Designing a minibinder against a DUF922 domain-containing protein from Flavobacteriaceae

Target sequence: MKLFGIPILLFVFFFSSESDPVKINWDENKKLTWSDFKAQPSEGADYVASTSSGISFSYSYKLLEEKLTYDFTVQSYFYPEESWYKEAYVSEYILKHEQTHFDISELHARILRKRISEASFSKAIKKEMKAIYQKVEGERQTMQNLFDSESEHSKNKEKEYQWEQYVTKQLNVYESFK

Starting binder sequence: MKLRLVVEPDEDEDGDVIARVYDEDDNEVEIEEFEYDPETGIVMAEVPYEIDGDERTHVILPNEIPSDE

The two are predicted to dock like this:
Amino acid sequence: MKLFGIPILLFVFFFSSESDPVKINWDENKKLTWSDFKAQPSEGADYVASTSSGISFSYSYKLLEEKLTYDFTVQSYFYPEESWYKEAYVSEYILKHEQTHFDISELHARILRKRISEASFSKAIKKEMKAIYQKVEGERQTMQNLFDSESEHSKNKEKEYQWEQYVTKQLNVYESFK
Amino acid sequence: MKLRLVVEPDEDEDGDVIARVYDEDDNEVEIEEFEYDPETGIVMAEVPYEIDGDERTHVILPNEIPSDE
């Protein structure tokens, strides 16, 4: 008896592989659950959960005989395979903190949509678009960091609640840019 | 036609990234110009693209900065 079949089994696994969703759209009616957090927890981290979220921005343009036409797409995403939790230590309170990180990303998707819709672009559209995106992305990172620092990573319950209310209110202010 | 930008750390070059663009059929599309800003994590990929005879420049910027808790 010699030896056969191992390469065939490897090929079968390769072809039958199915990947989980790479990213999840923000949805007012479908909040995150812990089953959406699929990455391995960082064993050395002091914190018990981590959200990976952000905004995706693309645009296209055509400049022909001094006529500029363009369109754009902005979406916020949560990334399951980059997000994790330590099962022994989390709760609904912690999940709401992680949902707020995703909500902050959606808020900045709406802010970006608004700023692009209000801008007047010239032949320098690439530079102008880049500048708008960089500013909004910097503001998103600043708010994400401020949320964690002021709430003391959810340890300050009064600040945590104030932040959750503030972000919800801001999403409502930008409702028309959903 | 939606283009998808995938960005990964460059295992061979510290602090750099590798970027690829794919079409809806998972065929790799050539990037004409690529820019990475390691301070912000922003990646920009320019792809000349034609839809129904309308040639346009498509720019794709994914966000890759994780948020911790």

All structures and binding effects described here are computed predictions, and none has been measured in an experiment.

Trial 1. Problem: The starting design is the first reference. Its strand residue L61 forms a backbone hydrogen bond with target F57 and rests against target F57 and Y133. True or false: L61I would boost predicted affinity. Solution: True, predicted affinity goes up, and L61I joins the reference. The pose shifts, but the contacts here are unchanged and do not explain the gain. Isoleucine's branching near the backbone favors strands, which may help.

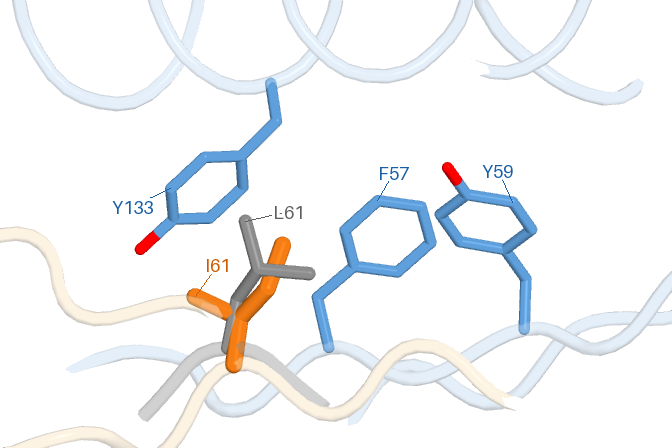
L61I beside target F57, Y59 and Y133, with the old side chain gray, the new one orange and target residues blue. Dashes in these pictures mark polar contacts in a single prediction; the description keeps to bonds found in a majority of the models.

Trial 2. Problem: On the same binder strand, I60 only grazes target F57 and S58. What verdict would you give I60L? Solution: Favorable; predicted binding goes up, and the swap is kept. Leucine meets the same residues just as lightly, so the contacts offer no reason for the improvement.

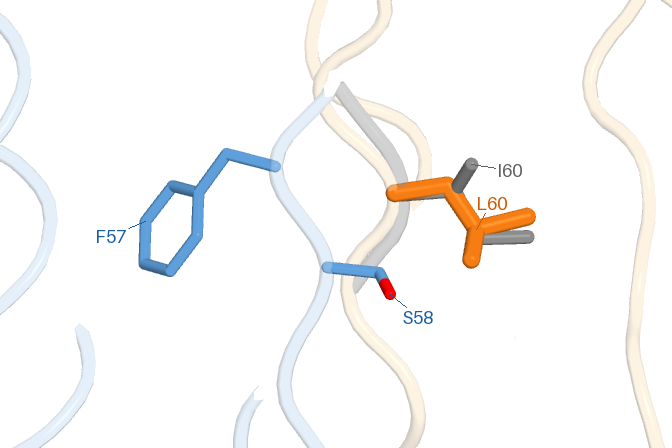
I60L beside target F57 and S58.

Trial 3. Problem: E69, at the end of the binder's tail, lies against target H101. Is binding lost with E69I? Solution: No, predicted binding is roughly preserved, and the reference stands. Isoleucine settles against target Y47 instead, perhaps trading one modest contact for another.

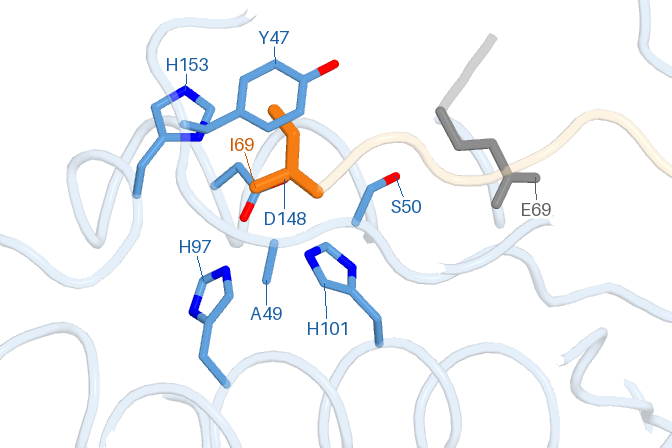
E69I with target Y47, H97, H101 and their neighbors, the old binder overlaid on the new pose.

Trial 4. Problem: Binder strand residue R56 hydrogen-bonds to target S60, leans on target S60 and Y61, and forms a salt bridge with target D71. Does R56P disrupt association? Solution: Yes, modelled association is badly disrupted, so R56 stays. Proline only brushes target Y61 and K62. The pose shifts, binder H58 replaces T57 as the backbone partner of target Y61, and binder E46 no longer rests against target K126. Losing arginine's polar bonds probably hurts, and proline, which lacks a backbone NH, may also distort the strand.

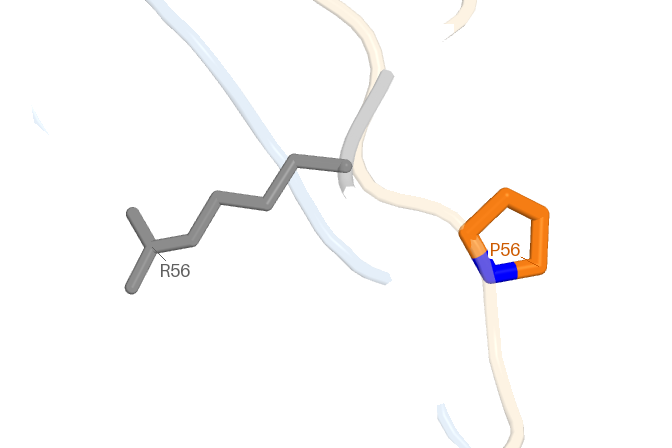
R56P with the old binder overlaid on the new pose and no target residues drawn.

Trial 5. Problem: Binder V59 pairs its backbone with target Y59 and sits against that tyrosine. True or false: V59F would boost predicted affinity. Solution: False; predicted affinity falls sharply, and valine is retained. The variant cannot be placed reliably on the target. A phenyl ring may be too bulky to let the two strands pair.

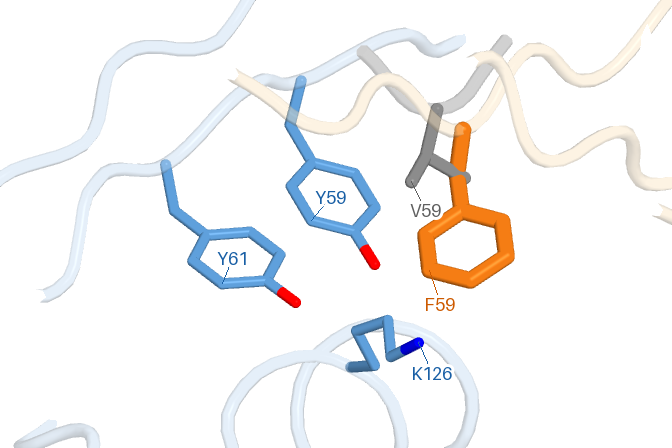
V59F beside target Y59, Y61 and K126.

Trial 6. Problem: Binder V59 pairs with target Y59, binder I61 pairs with target F57 and touches target Y133, and binder E69 meets target H101. What verdict would you give V59L+I61M+E69H? Solution: Very unfavorable; predicted binding drops steeply, and none of the swaps is kept. No dependable bound arrangement emerges. Removing two strand-favoring residues is a plausible cause, but no single swap can be blamed.

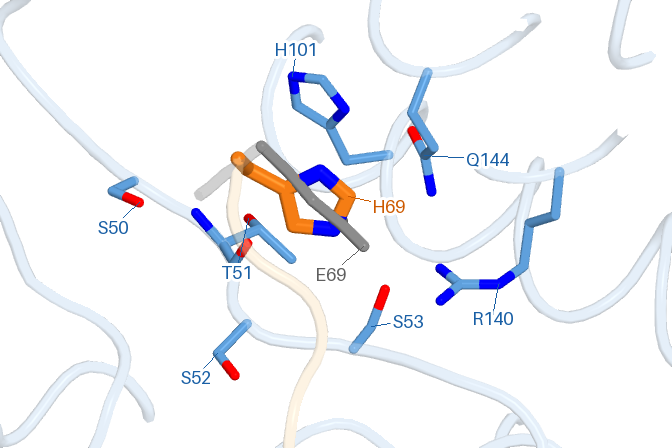
E69H among target S50 to S53, H101, R140 and Q144.

Trial 7. Problem: Binder R56 has its hydrogen bond to target S60, its contact with target Y61 and its salt bridge to target D71. Is binding lost with R56L? Solution: Yes, predicted binding declines greatly, and the reference is unchanged. The binder's placement becomes uncertain. Leucine has an ordinary backbone, so this suggests that the missing arginine matters, beyond any distortion by proline.

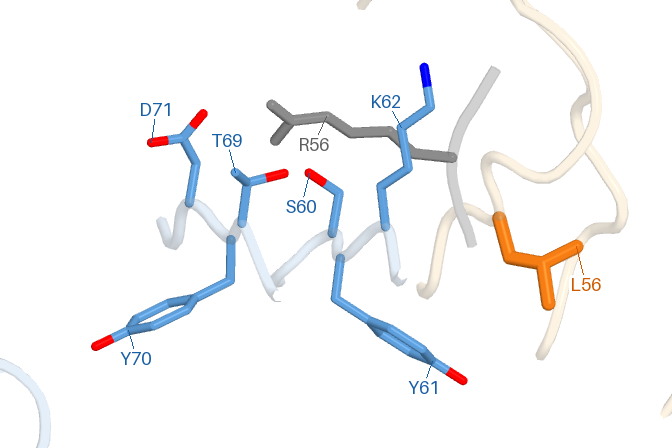
R56L overlaid on the earlier design's pose, with target S60 to K62 and T69 to D71.

Trial 8. Problem: Binder loop residue E64 makes only glancing contact with target E82. Does E64D disrupt association? Solution: No, modelled association is essentially unaffected, and E64 remains. Aspartate skims target Y79 instead. Both acids are marginal to the interface in these poses, which probably makes their length unimportant.

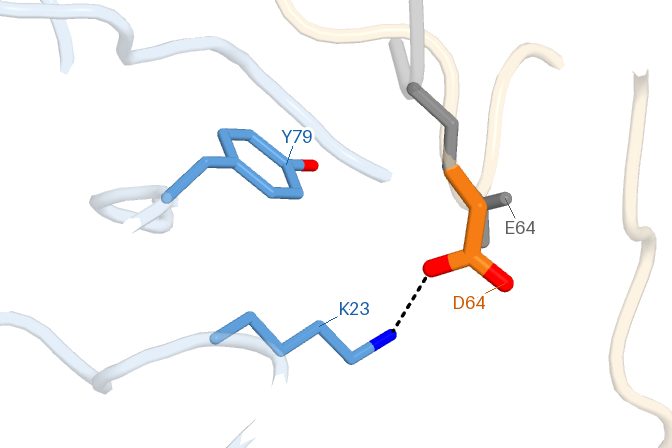
E64D beside target K23 and Y79.

Trial 9. Problem: Binder L60 lies in the pairing strand, lightly touching target F57 and S58. True or false: L60E would boost predicted affinity. Solution: False; predicted affinity plunges, so leucine stays. The variant has no trustworthy pose. Such light contacts do not explain so large a loss, but a hydrophobic residue here may support the binder's own fold or hold its strand in position.

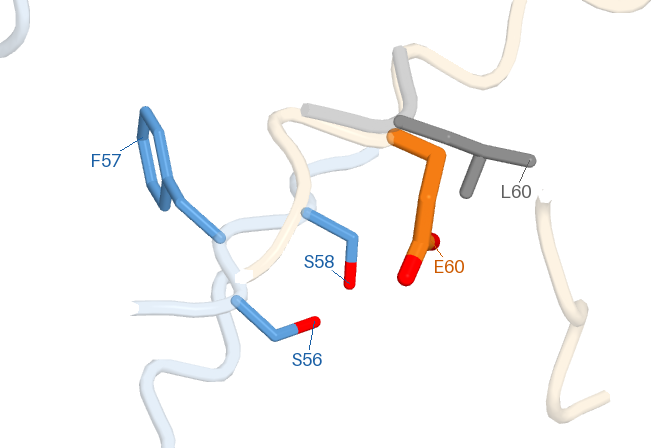
L60E overlaid on the earlier design's pose, with target S56, F57 and S58.

Trial 10. Problem: On another binder strand, I42 touches Y133 in a target helix. What verdict would you give I42W? Solution: Favorable; predicted binding rises, and W42 enters the reference. Tryptophan spans target K130, Y133 and Q134. Binder M44 gives up its contact with target K130, while binder V59 gains one with target Y61. The broad ring likely covers more of the helix, including the nonpolar stems of lysine and glutamine.

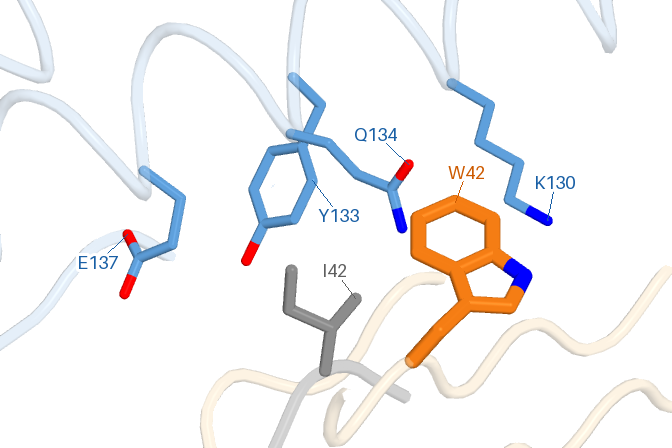
I42W beside target K130, Y133, Q134 and E137.

Trial 11. Problem: Binder strand residue H58 rests against target S60. In the binder's tail, N63 contacts target G54, I55 and Y79, hydrogen-bonding to the I55 backbone and to Y79, while E64 grazes target Y79. Is binding lost with H58L+N63I+E64H? Solution: Yes, predicted binding declines, and the set is dropped. All three new residues touch the target only faintly. Looser contact at binder positions 58 and 63 could be responsible, but their effects cannot be separated.

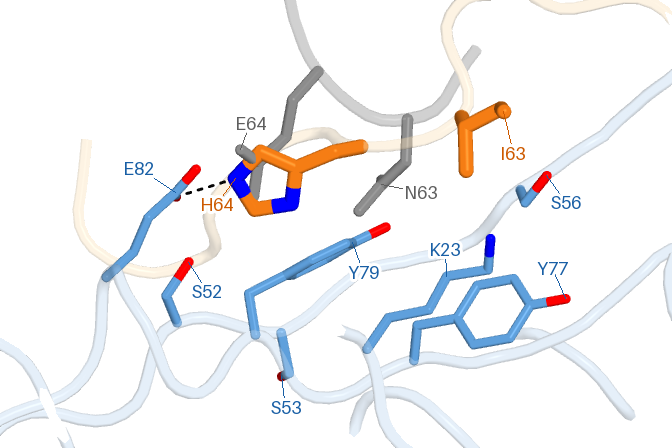
N63I and E64H among target K23, S56, Y77, Y79 and their neighbors.

Trial 12. Problem: Binder tail residue S67 has no consistent partner on the target. Does S67N disrupt association? Solution: No, modelled association stays about level, and the reference keeps serine. The new residue forms a backbone-mediated hydrogen bond with target E82. One such bond on a flexible tail may do little more than replace a bond to water.

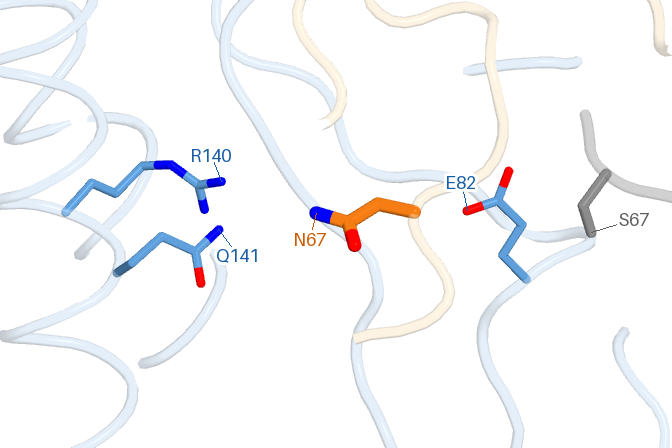
S67N with target E82, R140 and Q141, the old binder overlaid on the new pose.

Trial 13. Problem: Binder R56 lies across target S60 and Y61, with polar links to target S60 and D71. True or false: R56F would boost predicted affinity. Solution: False; predicted affinity goes down a long way, and arginine remains. In a shifted pose, phenylalanine contacts target Y61 and K62, and binder I61 reaches target Y59. Like proline and leucine, the ring cannot supply arginine's charge or side-chain hydrogen bonds, and nonpolar contact apparently does not compensate.

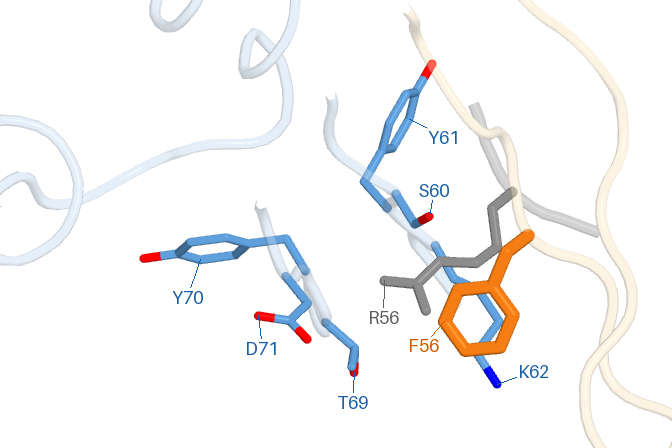
R56F beside target S60 to K62 and T69 to D71.

Trial 14. Problem: Binder N63 nestles against target G54, I55 and Y79 and hydrogen-bonds to the last two. What verdict would you give N63A? Solution: Favorable; predicted binding improves, and A63 is carried forward. Alanine loses both hydrogen bonds but keeps those neighbors and adds target S56, while binder V59 loses touch with target Y61. A snug fit seems to matter more here than polar bonds. That would also fit the loose contact of the bulkier isoleucine in trial 11, although other swaps accompanied it.

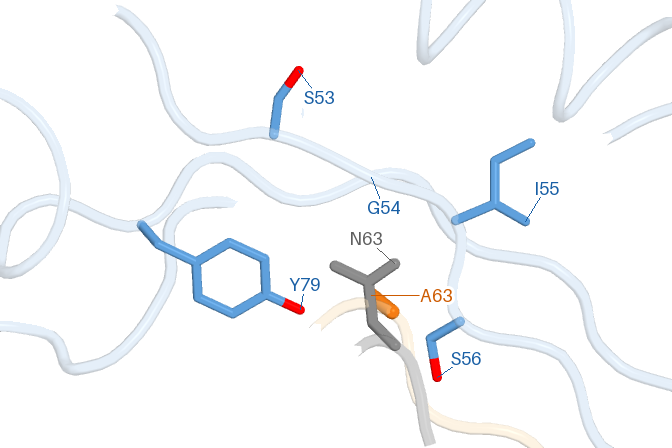
N63A beside target S53 to S56 and Y79.

Trial 15. Problem: Binder I61 pairs its backbone with target F57 and sits against the rings of target F57 and Y133. Is binding lost with I61N? Solution: Yes, predicted binding declines severely, so isoleucine is retained. Asparagine keeps its links to target F57 but loses target Y133, and the pose shifts, parting binder A63 from target Y79. A polar amide probably suits this aromatic patch much less than leucine or isoleucine does.

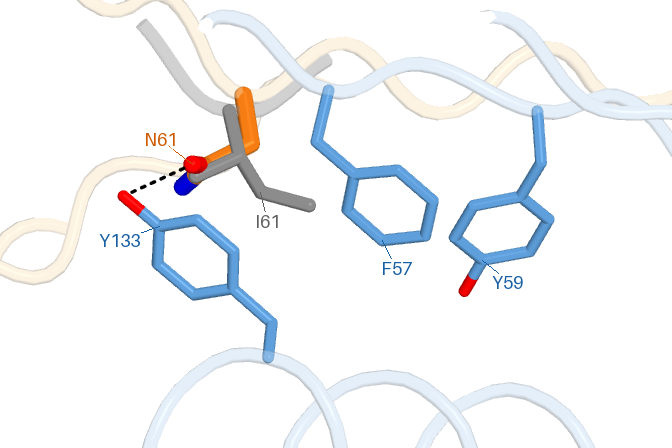
I61N beside target F57, Y59 and Y133.

Trial 16. Problem: Binder strand residue E33 forms a salt bridge with target K126. Does E33V disrupt association? Solution: No, modelled association is about the same, and the reference keeps E33. The pose shifts, and valine finds no lasting target contact. The bridge appears dispensable, perhaps because surrounding water weakens such charge pairs.

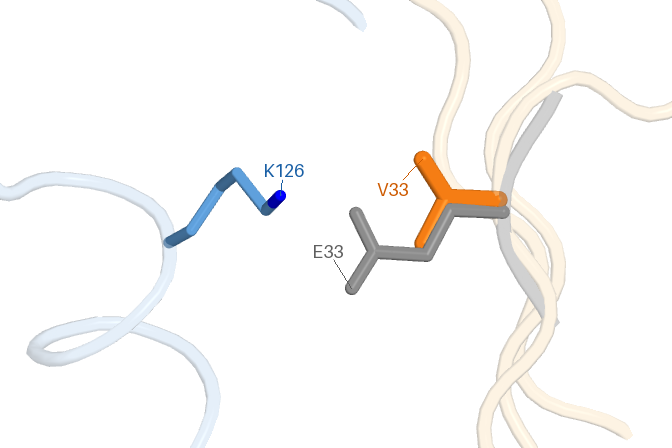
E33V with target K126.

Trial 17. Problem: Binder strand residue E55 just brushes target K62, and in the current reference the tail residues D68 and E69 have no stable target contacts. True or false: E55D+D68E+E69H would boost predicted affinity. Solution: True, predicted affinity goes up, and all three swaps are kept. Binder D55 still only brushes target K62, but the pose shifts and the tail engages. Binder E68 pairs its backbone with target T51 and touches target H101 and Q144. Binder H69 lies against target Y47 and makes backbone-mediated hydrogen bonds with target H97 and D148. Binder E64 gains hydrogen bonds to target Y133, R140 and Q141. Anchoring the tail likely explains the gain, though no swap can be credited alone.

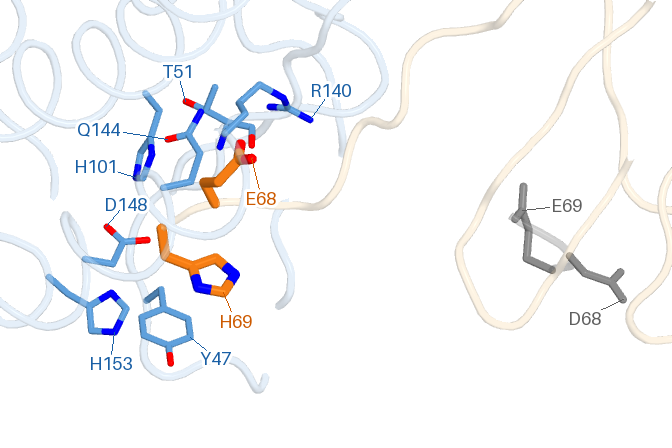
D68E and E69H with target Y47, T51, H101, Q144, D148 and their neighbors, the old binder overlaid on the new pose.

The best design overall carries I42W+E55D+L60+I61 in place of the starting residues together with its new tail, or in full I42W+E55D+I60L+L61I+N63A+D68E+E69H. It is predicted to bind far better than the start, and its interface is modelled with confidence.

Final binder sequence: MKLRLVVEPDEDEDGDVIARVYDEDDNEVEIEEFEYDPETGWVMAEVPYEIDGDDRTHVLIPAEIPSEH

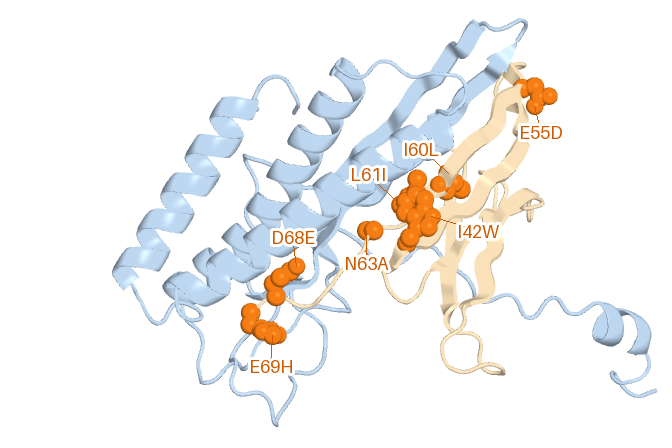
The final complex, with the target pale blue, the binder pale orange and side chains that differ from the start shown as orange spheres.

The predictions favor a binder that pairs a strand with the target's, joining binder T57, V59 and I61 to target Y61, Y59 and F57. They prefer compact valine at binder position 59, leucine at 60 despite its slight contact, and isoleucine at 61 against target F57 and Y133. Binder position 56 does best with arginine, which in the final model hydrogen-bonds to target S60 and T69.

Around that strand, the predictions favor tryptophan at binder position 42, covering target K130, Y133 and Q134, and a small alanine at 63, against target G54, I55 and Y79. They also favor a tail held near target Y47, T51 and H101, obtained here with binder E68 and H69 in combination with D55. Binder acids form salt bridges with target K62, K126 and K130, though the one from E33 seems optional.

The swaps to avoid, by these predictions, are nonpolar replacements for binder R56, a bulky ring at 59, an acid at 60 and a polar amide at 61.